Q: The target is a STAS domain-containing protein from Geobacter: MPEHADTTARIALSGNWSICCVTDRLSELTTHLGSLLAGREADASTSREICVRDVESIDASGCQLLAVFLRHLRRHGFAPTIVNQPEHVRSSMAMLGFDAELEGTGV

The starting antibody Fv, numbered sequentially along each chain, is: VH: EVQLQQSGAELVRPGASVKLSCTASGFTIKTNLIHWVKQRPEQGLEWIGRIFAGLDKIRYAPKFQDKATITADTSSNTAYLQLSSLTSEDTAVYYCTRQAVFDYEPGNYWGQGTTLTVSS VL: DIQMTQTTSSLSASLGDRVTISCRASQDVGGLLNWYQQKPDGTVKLLIYYADELESGVPSRFSGSGSGTDYSLTISNLEQEDIATYFCQQDFYTPLTFGGGTKLEIK

A: All structures and binding effects here are computed predictions, not measurements.

Q: Is the effect of heavy G54->K on predicted affinity positive, negative, or null?

A: Positive. This CDR-H2 glycine has no steady target contact, whereas lysine reaches target T31, lying against it and forming a hydrogen bond. That added reach probably explains the gain, and heavy F52 also picks up target S35. This variant becomes the parent sequence, on which further substitutions are made.

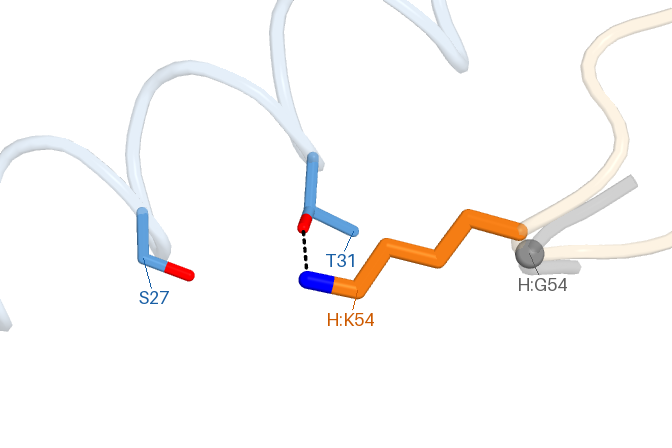
Heavy G54->K, with the old residue in gray, the new side chain in orange, and target S27 and T31 in blue. Dashes in these pictures mark polar contacts in a single prediction; only those that persist from model to model count as bonds in the text.

Q: Is heavy L33->Q with light Y50->N likely to hurt the interaction?

A: No, it is predicted to stay about the same, although the pose shifts. In CDR-H1, leucine rests against target L37 and A38, while glutamine only grazes L37. In CDR-L2, asparagine trades tyrosine's contacts with target R75 and H76 for hydrogen bonds to the backbone of R74 and R75. Gains and losses may cancel, and neither substitution is kept.

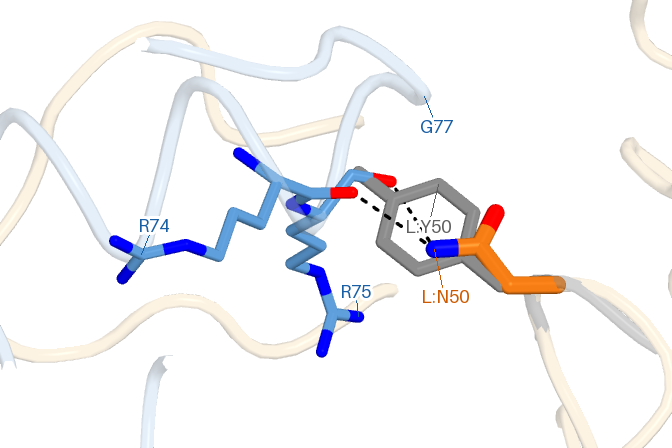
Light Y50->N near target R74, R75 and G77, with the old binder overlaid on the new pose.

Q: Which direction does binding move with heavy L33->I, heavy D103->E and light Y50->P?

A: Upward, in the predictions. Heavy I33 preserves the nonpolar contact with target L37 and A38. Heavy E103, in CDR-H3, loses a backbone hydrogen bond to target H72, and light P50 gives up most of tyrosine's hold on target R75 and H76. Elsewhere, heavy T31, K54 and F102 gain contacts with target T30, S27 and L65, respectively. The benefit may therefore be indirect, and no single substitution can take credit. All three enter the parent sequence.

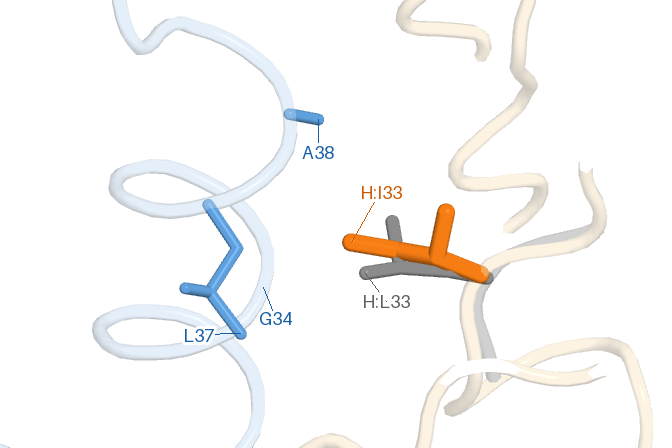
Heavy L33->I beside target G34, L37 and A38.

Q: Does heavy F52->L cost anything in binding?

A: Yes, a great deal of predicted binding is lost. The CDR-H2 phenylalanine covers target G34 and S35. Leucine meets G34 and A38 instead, while heavy T31, I33 and K57 each lose a contact. A flat ring probably fits best over the helix surface that glycine leaves exposed. The parent sequence stands.

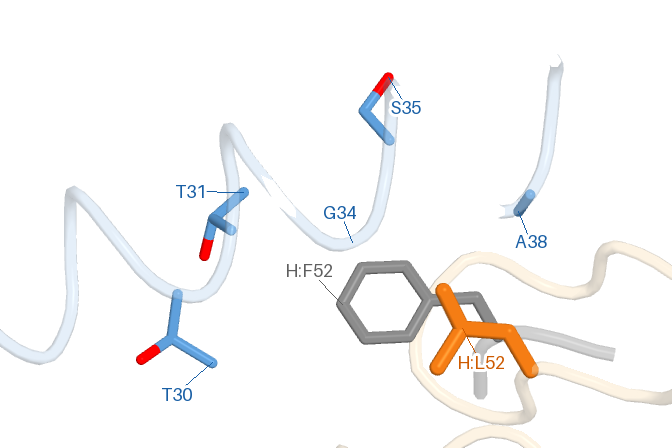
Heavy F52->L with target T31, G34, S35 and A38.

Q: Is binding diminished in the heavy L55->I variant?

A: No, predicted binding is essentially undiminished. Leucine in CDR-H2 touches target T31 and S35. Isoleucine retains only S35, while heavy K57 gains target G39. The exact shape here seems to matter little, and leucine stays.

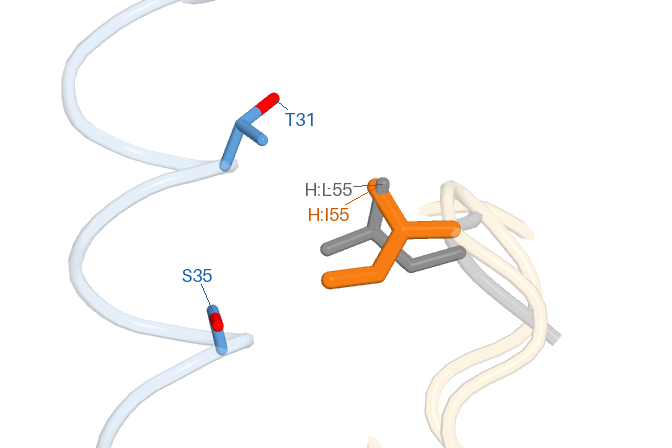
Heavy L55->I beside target T31 and S35.

Q: Is the effect of heavy F52->D positive, negative, or null?

A: Strongly negative for predicted affinity, so it is dropped. With the ring over target G34 and S35 gone, the antibody cannot be placed reliably. Burying a charged carboxylate there is probably costly.

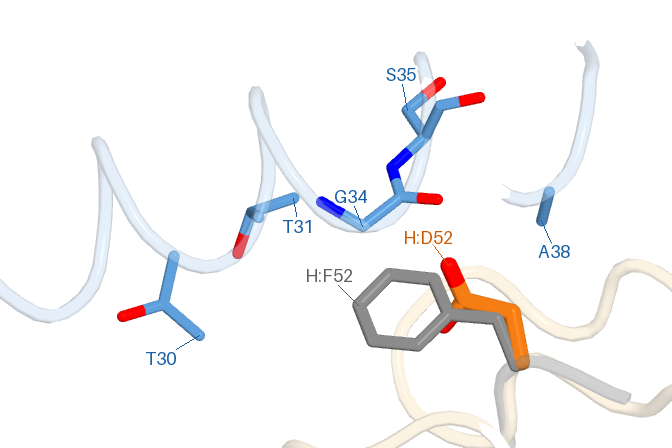
Heavy F52->D overlaid on the earlier pose, near target T31, G34 and S35.

Q: Is light Y49->E likely to hurt the interaction?

A: No, the modelled interaction stays about level. This framework tyrosine lies against target R75 and H76 and hydrogen-bonds to H76. Glutamate loses those contacts, but keeps a backbone hydrogen bond to R75 and adds a salt bridge with it, which may compensate. The parent sequence is unchanged.

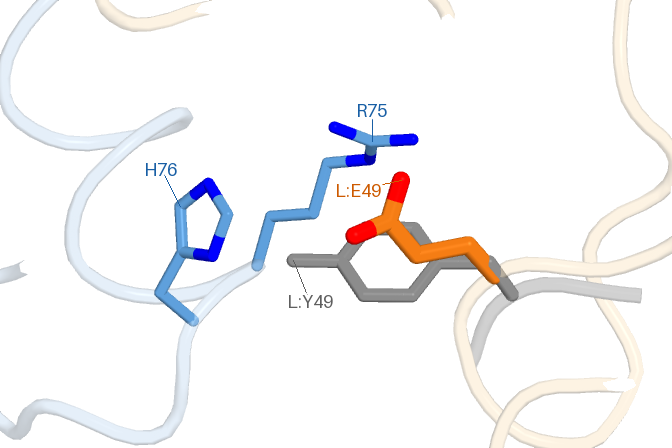
Light Y49->E beside target R75 and H76.

Q: Which way does binding move with heavy V101->D?

A: Sharply downward, by prediction. This CDR-H3 valine nestles against target T30, L33 and G34, and the aspartate variant yields no dependable binding arrangement. A largely nonpolar patch probably cannot repay the cost of stripping water from a charge. Valine stays.

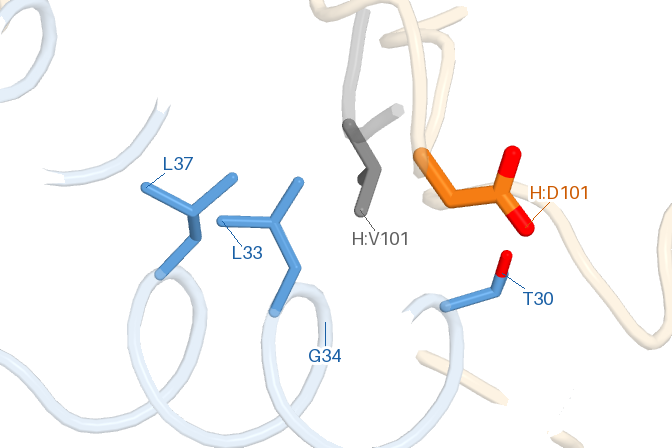
Heavy V101->D with target T30, L33, G34 and L37.

Q: Does heavy F52->D with light Y49->L cost any binding?

A: Yes, the predicted loss is large, and the pair is discarded. It removes the rings facing target G34 and S35 and target R75 and H76, leaving no trustworthy model of the complex. Heavy F52->D does similar damage alone, so the leucine's role is unclear.

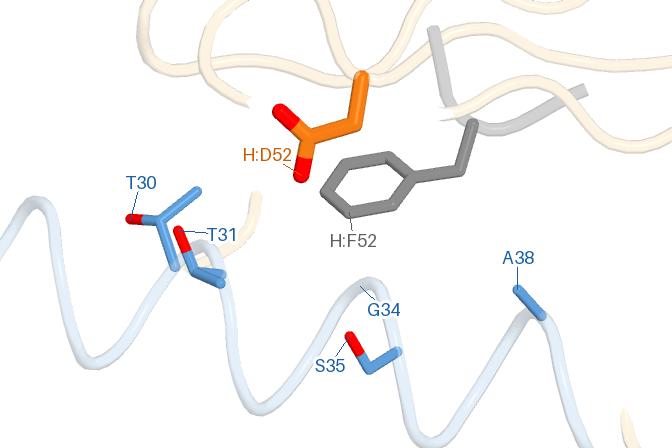
Heavy F52->D near target T31, G34, S35 and A38.

Q: Is binding diminished with light Y49->R and light D91->N?

A: No, it is computed to be about the same. Arginine replaces tyrosine's contacts with a positive charge close to target R75, and light E55 loses its salt bridge to that residue. In CDR-L3, asparagine loses a backbone hydrogen bond to target R40. Heavy K57 and R59 gain some packing, but the contacts do not clearly explain the tolerance. Neither substitution is retained.

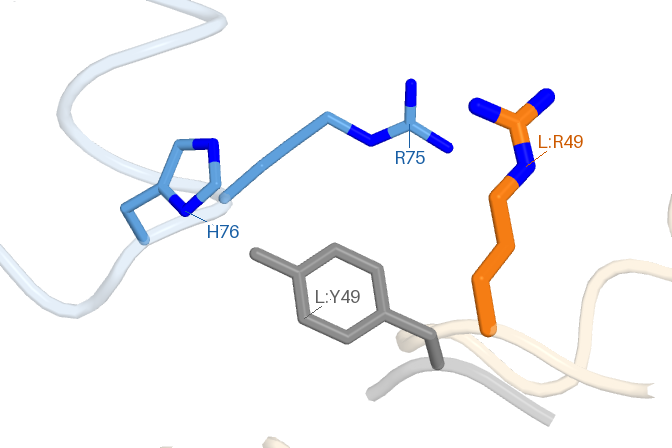
Light Y49->R beside target R75 and H76.

Q: Is the effect of heavy L55->T positive, negative, or null?

A: Roughly null for predicted affinity. Threonine exchanges leucine's packing against target T31 and S35 for a hydrogen bond to S35, while heavy K57 loses its own bonds to that serine. One polar partner seems simply to replace another, and the parent sequence keeps leucine.

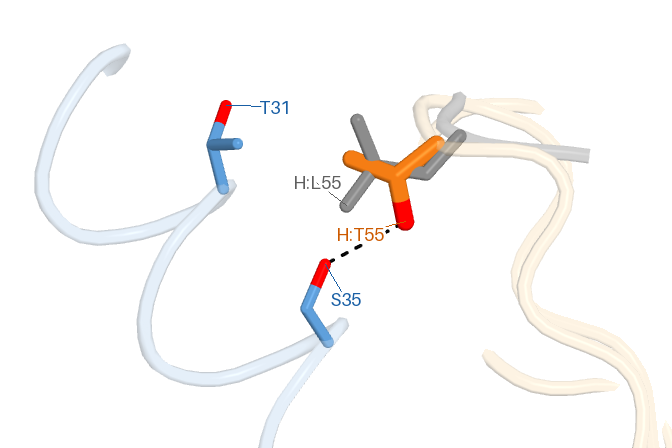
Heavy L55->T beside target T31 and S35.

Q: Are light Y93->D and light T94->V together likely to hurt the interaction?

A: No, they are predicted to help. Little changes locally in CDR-L3: aspartate, like tyrosine, touches target A42 and bonds to its backbone, while valine, like threonine, only brushes target R40. Elsewhere, heavy V101 and E103 gain backbone hydrogen bonds to target H76 and H72, respectively, and light L32 meets target R40, although heavy R50 and light D91 each lose a hydrogen bond. The interface may settle better overall. Both substitutions join the parent sequence, their separate contributions unknown.

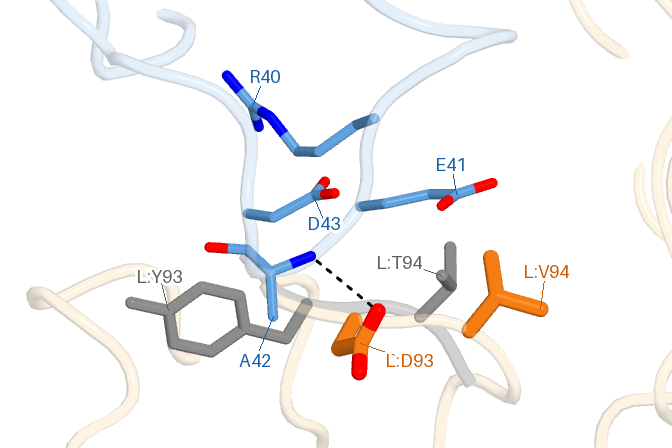
Light Y93->D and T94->V near target R40, E41, A42 and D43.

Q: Which direction does binding move with heavy V101->I?

A: Downward, in the predictions. Isoleucine keeps valine's contacts with target L33 and G34 and adds T30, but loses the backbone hydrogen bond to H76. Heavy F102 also parts from target L65, and heavy P106 from target R75. The extra bulk may nudge CDR-H3 out of place, and valine is kept.

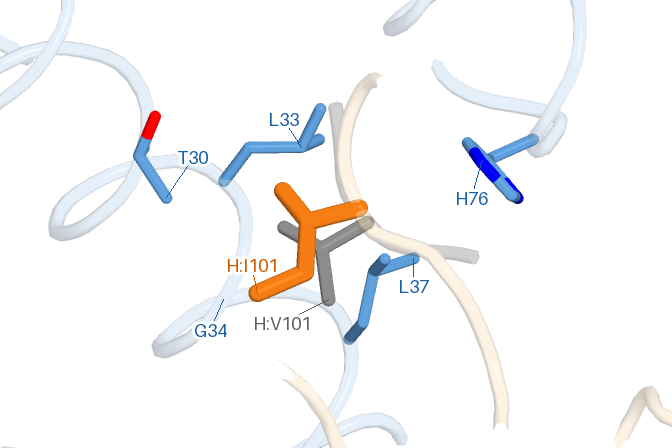
Heavy V101->I with target T30, L33, G34 and H76.

Q: Does heavy Y104->F with light P50->Y cost anything?

A: Yes, predicted binding falls. In CDR-H3, phenylalanine reaches target L26 and V68, where tyrosine has no stable contact, and the restored light Y50 meets target R75 more fully than proline. However, heavy V101 and light Y49 lose their hydrogen bonds to target H76, and heavy P106 loses target R75. These losses may outweigh the new packing, and the pair is set aside.

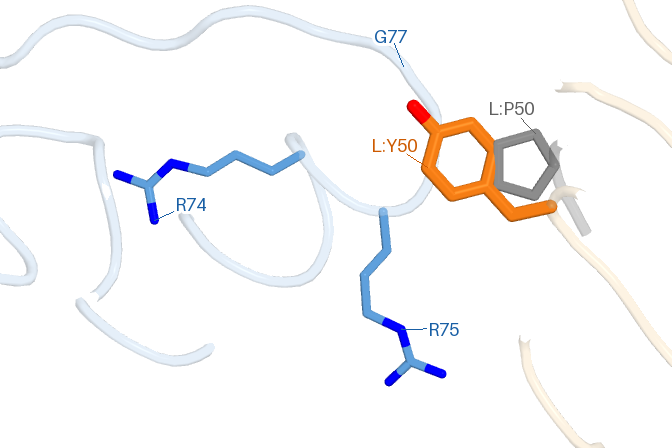
Light P50->Y near target R74, R75 and G77.

Q: Is binding diminished with heavy F52->N and light Y49->L?

A: Yes, it is predicted to be greatly diminished. In the parent sequence, heavy F52 now covers target T31 and G34, while light Y49 engages target R75 and H76. The variant's placement is too uncertain to read contacts from. Losing the heavy-chain ring is the likelier cause, though this pair cannot isolate it. Neither is kept.

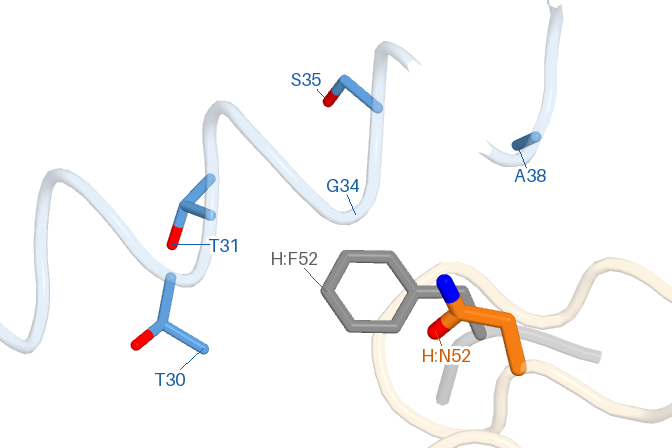
Heavy F52->N near target T31, G34 and S35.

Q: Is the combined effect of light L32->D, Y49->W and D93->K positive, negative, or null?

A: Negative for modelled affinity. In CDR-L1, aspartate turns leucine's contact with target R40 into a salt bridge. Tryptophan still lies against target R75 and H76, but swaps the hydrogen bond to H76 for a backbone one to R75. Lysine touches target A42 without the former bond to its backbone. Heavy R50, V101 and P106 also lose contacts, so the harm may be distributed. The parent sequence stands.

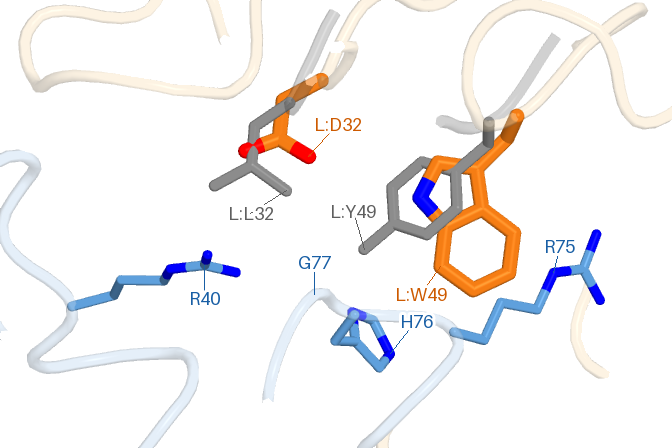
Light Y49->W and L32->D with target R40, R75 and H76.

Q: Is heavy F52->S likely to hurt the interaction?

A: Yes, it is expected to hurt badly, and no reliable complex emerges. Serine is probably too small to replace the ring over target T31 and G34, so phenylalanine stays.

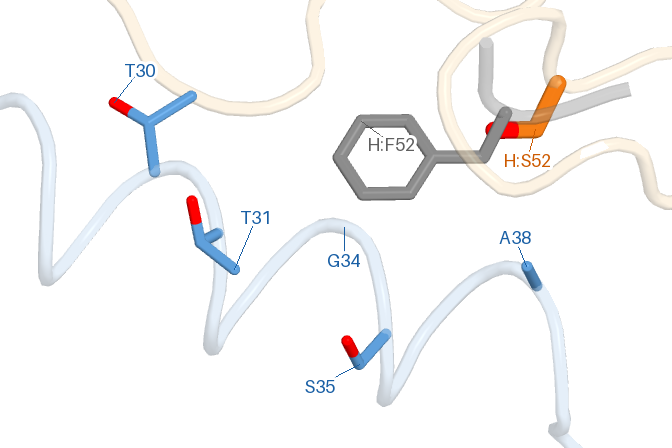
Heavy F52->S near target T31, G34 and S35.

Q: Which design is best overall?

A: The one carrying heavy L33->I, G54->K and D103->E with light Y50->P, Y93->D and T94->V. It is predicted to bind far better than the start, with a confidently modelled interface.

Its sequence is: VH: EVQLQQSGAELVRPGASVKLSCTASGFTIKTNIIHWVKQRPEQGLEWIGRIFAKLDKIRYAPKFQDKATITADTSSNTAYLQLSSLTSEDTAVYYCTRQAVFEYEPGNYWGQGTTLTVSS VL: DIQMTQTTSSLSASLGDRVTISCRASQDVGGLLNWYQQKPDGTVKLLIYPADELESGVPSRFSGSGSGTDYSLTISNLEQEDIATYFCQQDFDVPLTFGGGTKLEIK

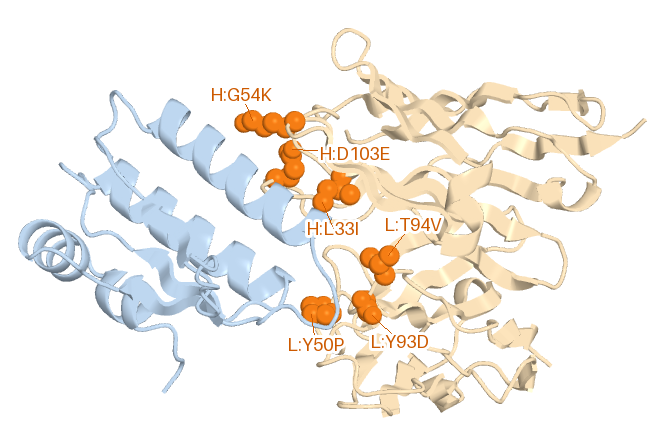
The whole final complex, with the target pale blue, the antibody pale orange, and side chains that differ from the start as orange spheres.

Q: What does this target want from a binder?

A: The predictions favor a close, nonpolar fit on the helix around target G34. That means an aromatic ring at heavy 52, where every variant lacking phenylalanine fares far worse, and a compact valine at heavy 101. Heavy I33 covers target L37 and A38, and heavy F102, never substituted here, sits in a hydrophobic pocket that includes target L26, L33, L65 and F69.

Around that core, they favor a long hydrogen-bond donor, lysine, at heavy 54, reaching target S27 and T31. The best model also pairs heavy R59 with target E41 and light E55 with target R75. Heavy 55 and light 49 tolerate some variety, while light P50, D93 and V94 and heavy I33 and E103 are supported only in combination.

They argue against small or charged replacements for heavy F52, and against charge or extra bulk at heavy 101. New contacts that come at the expense of hydrogen bonds to target H76 also look like a poor trade in the best design.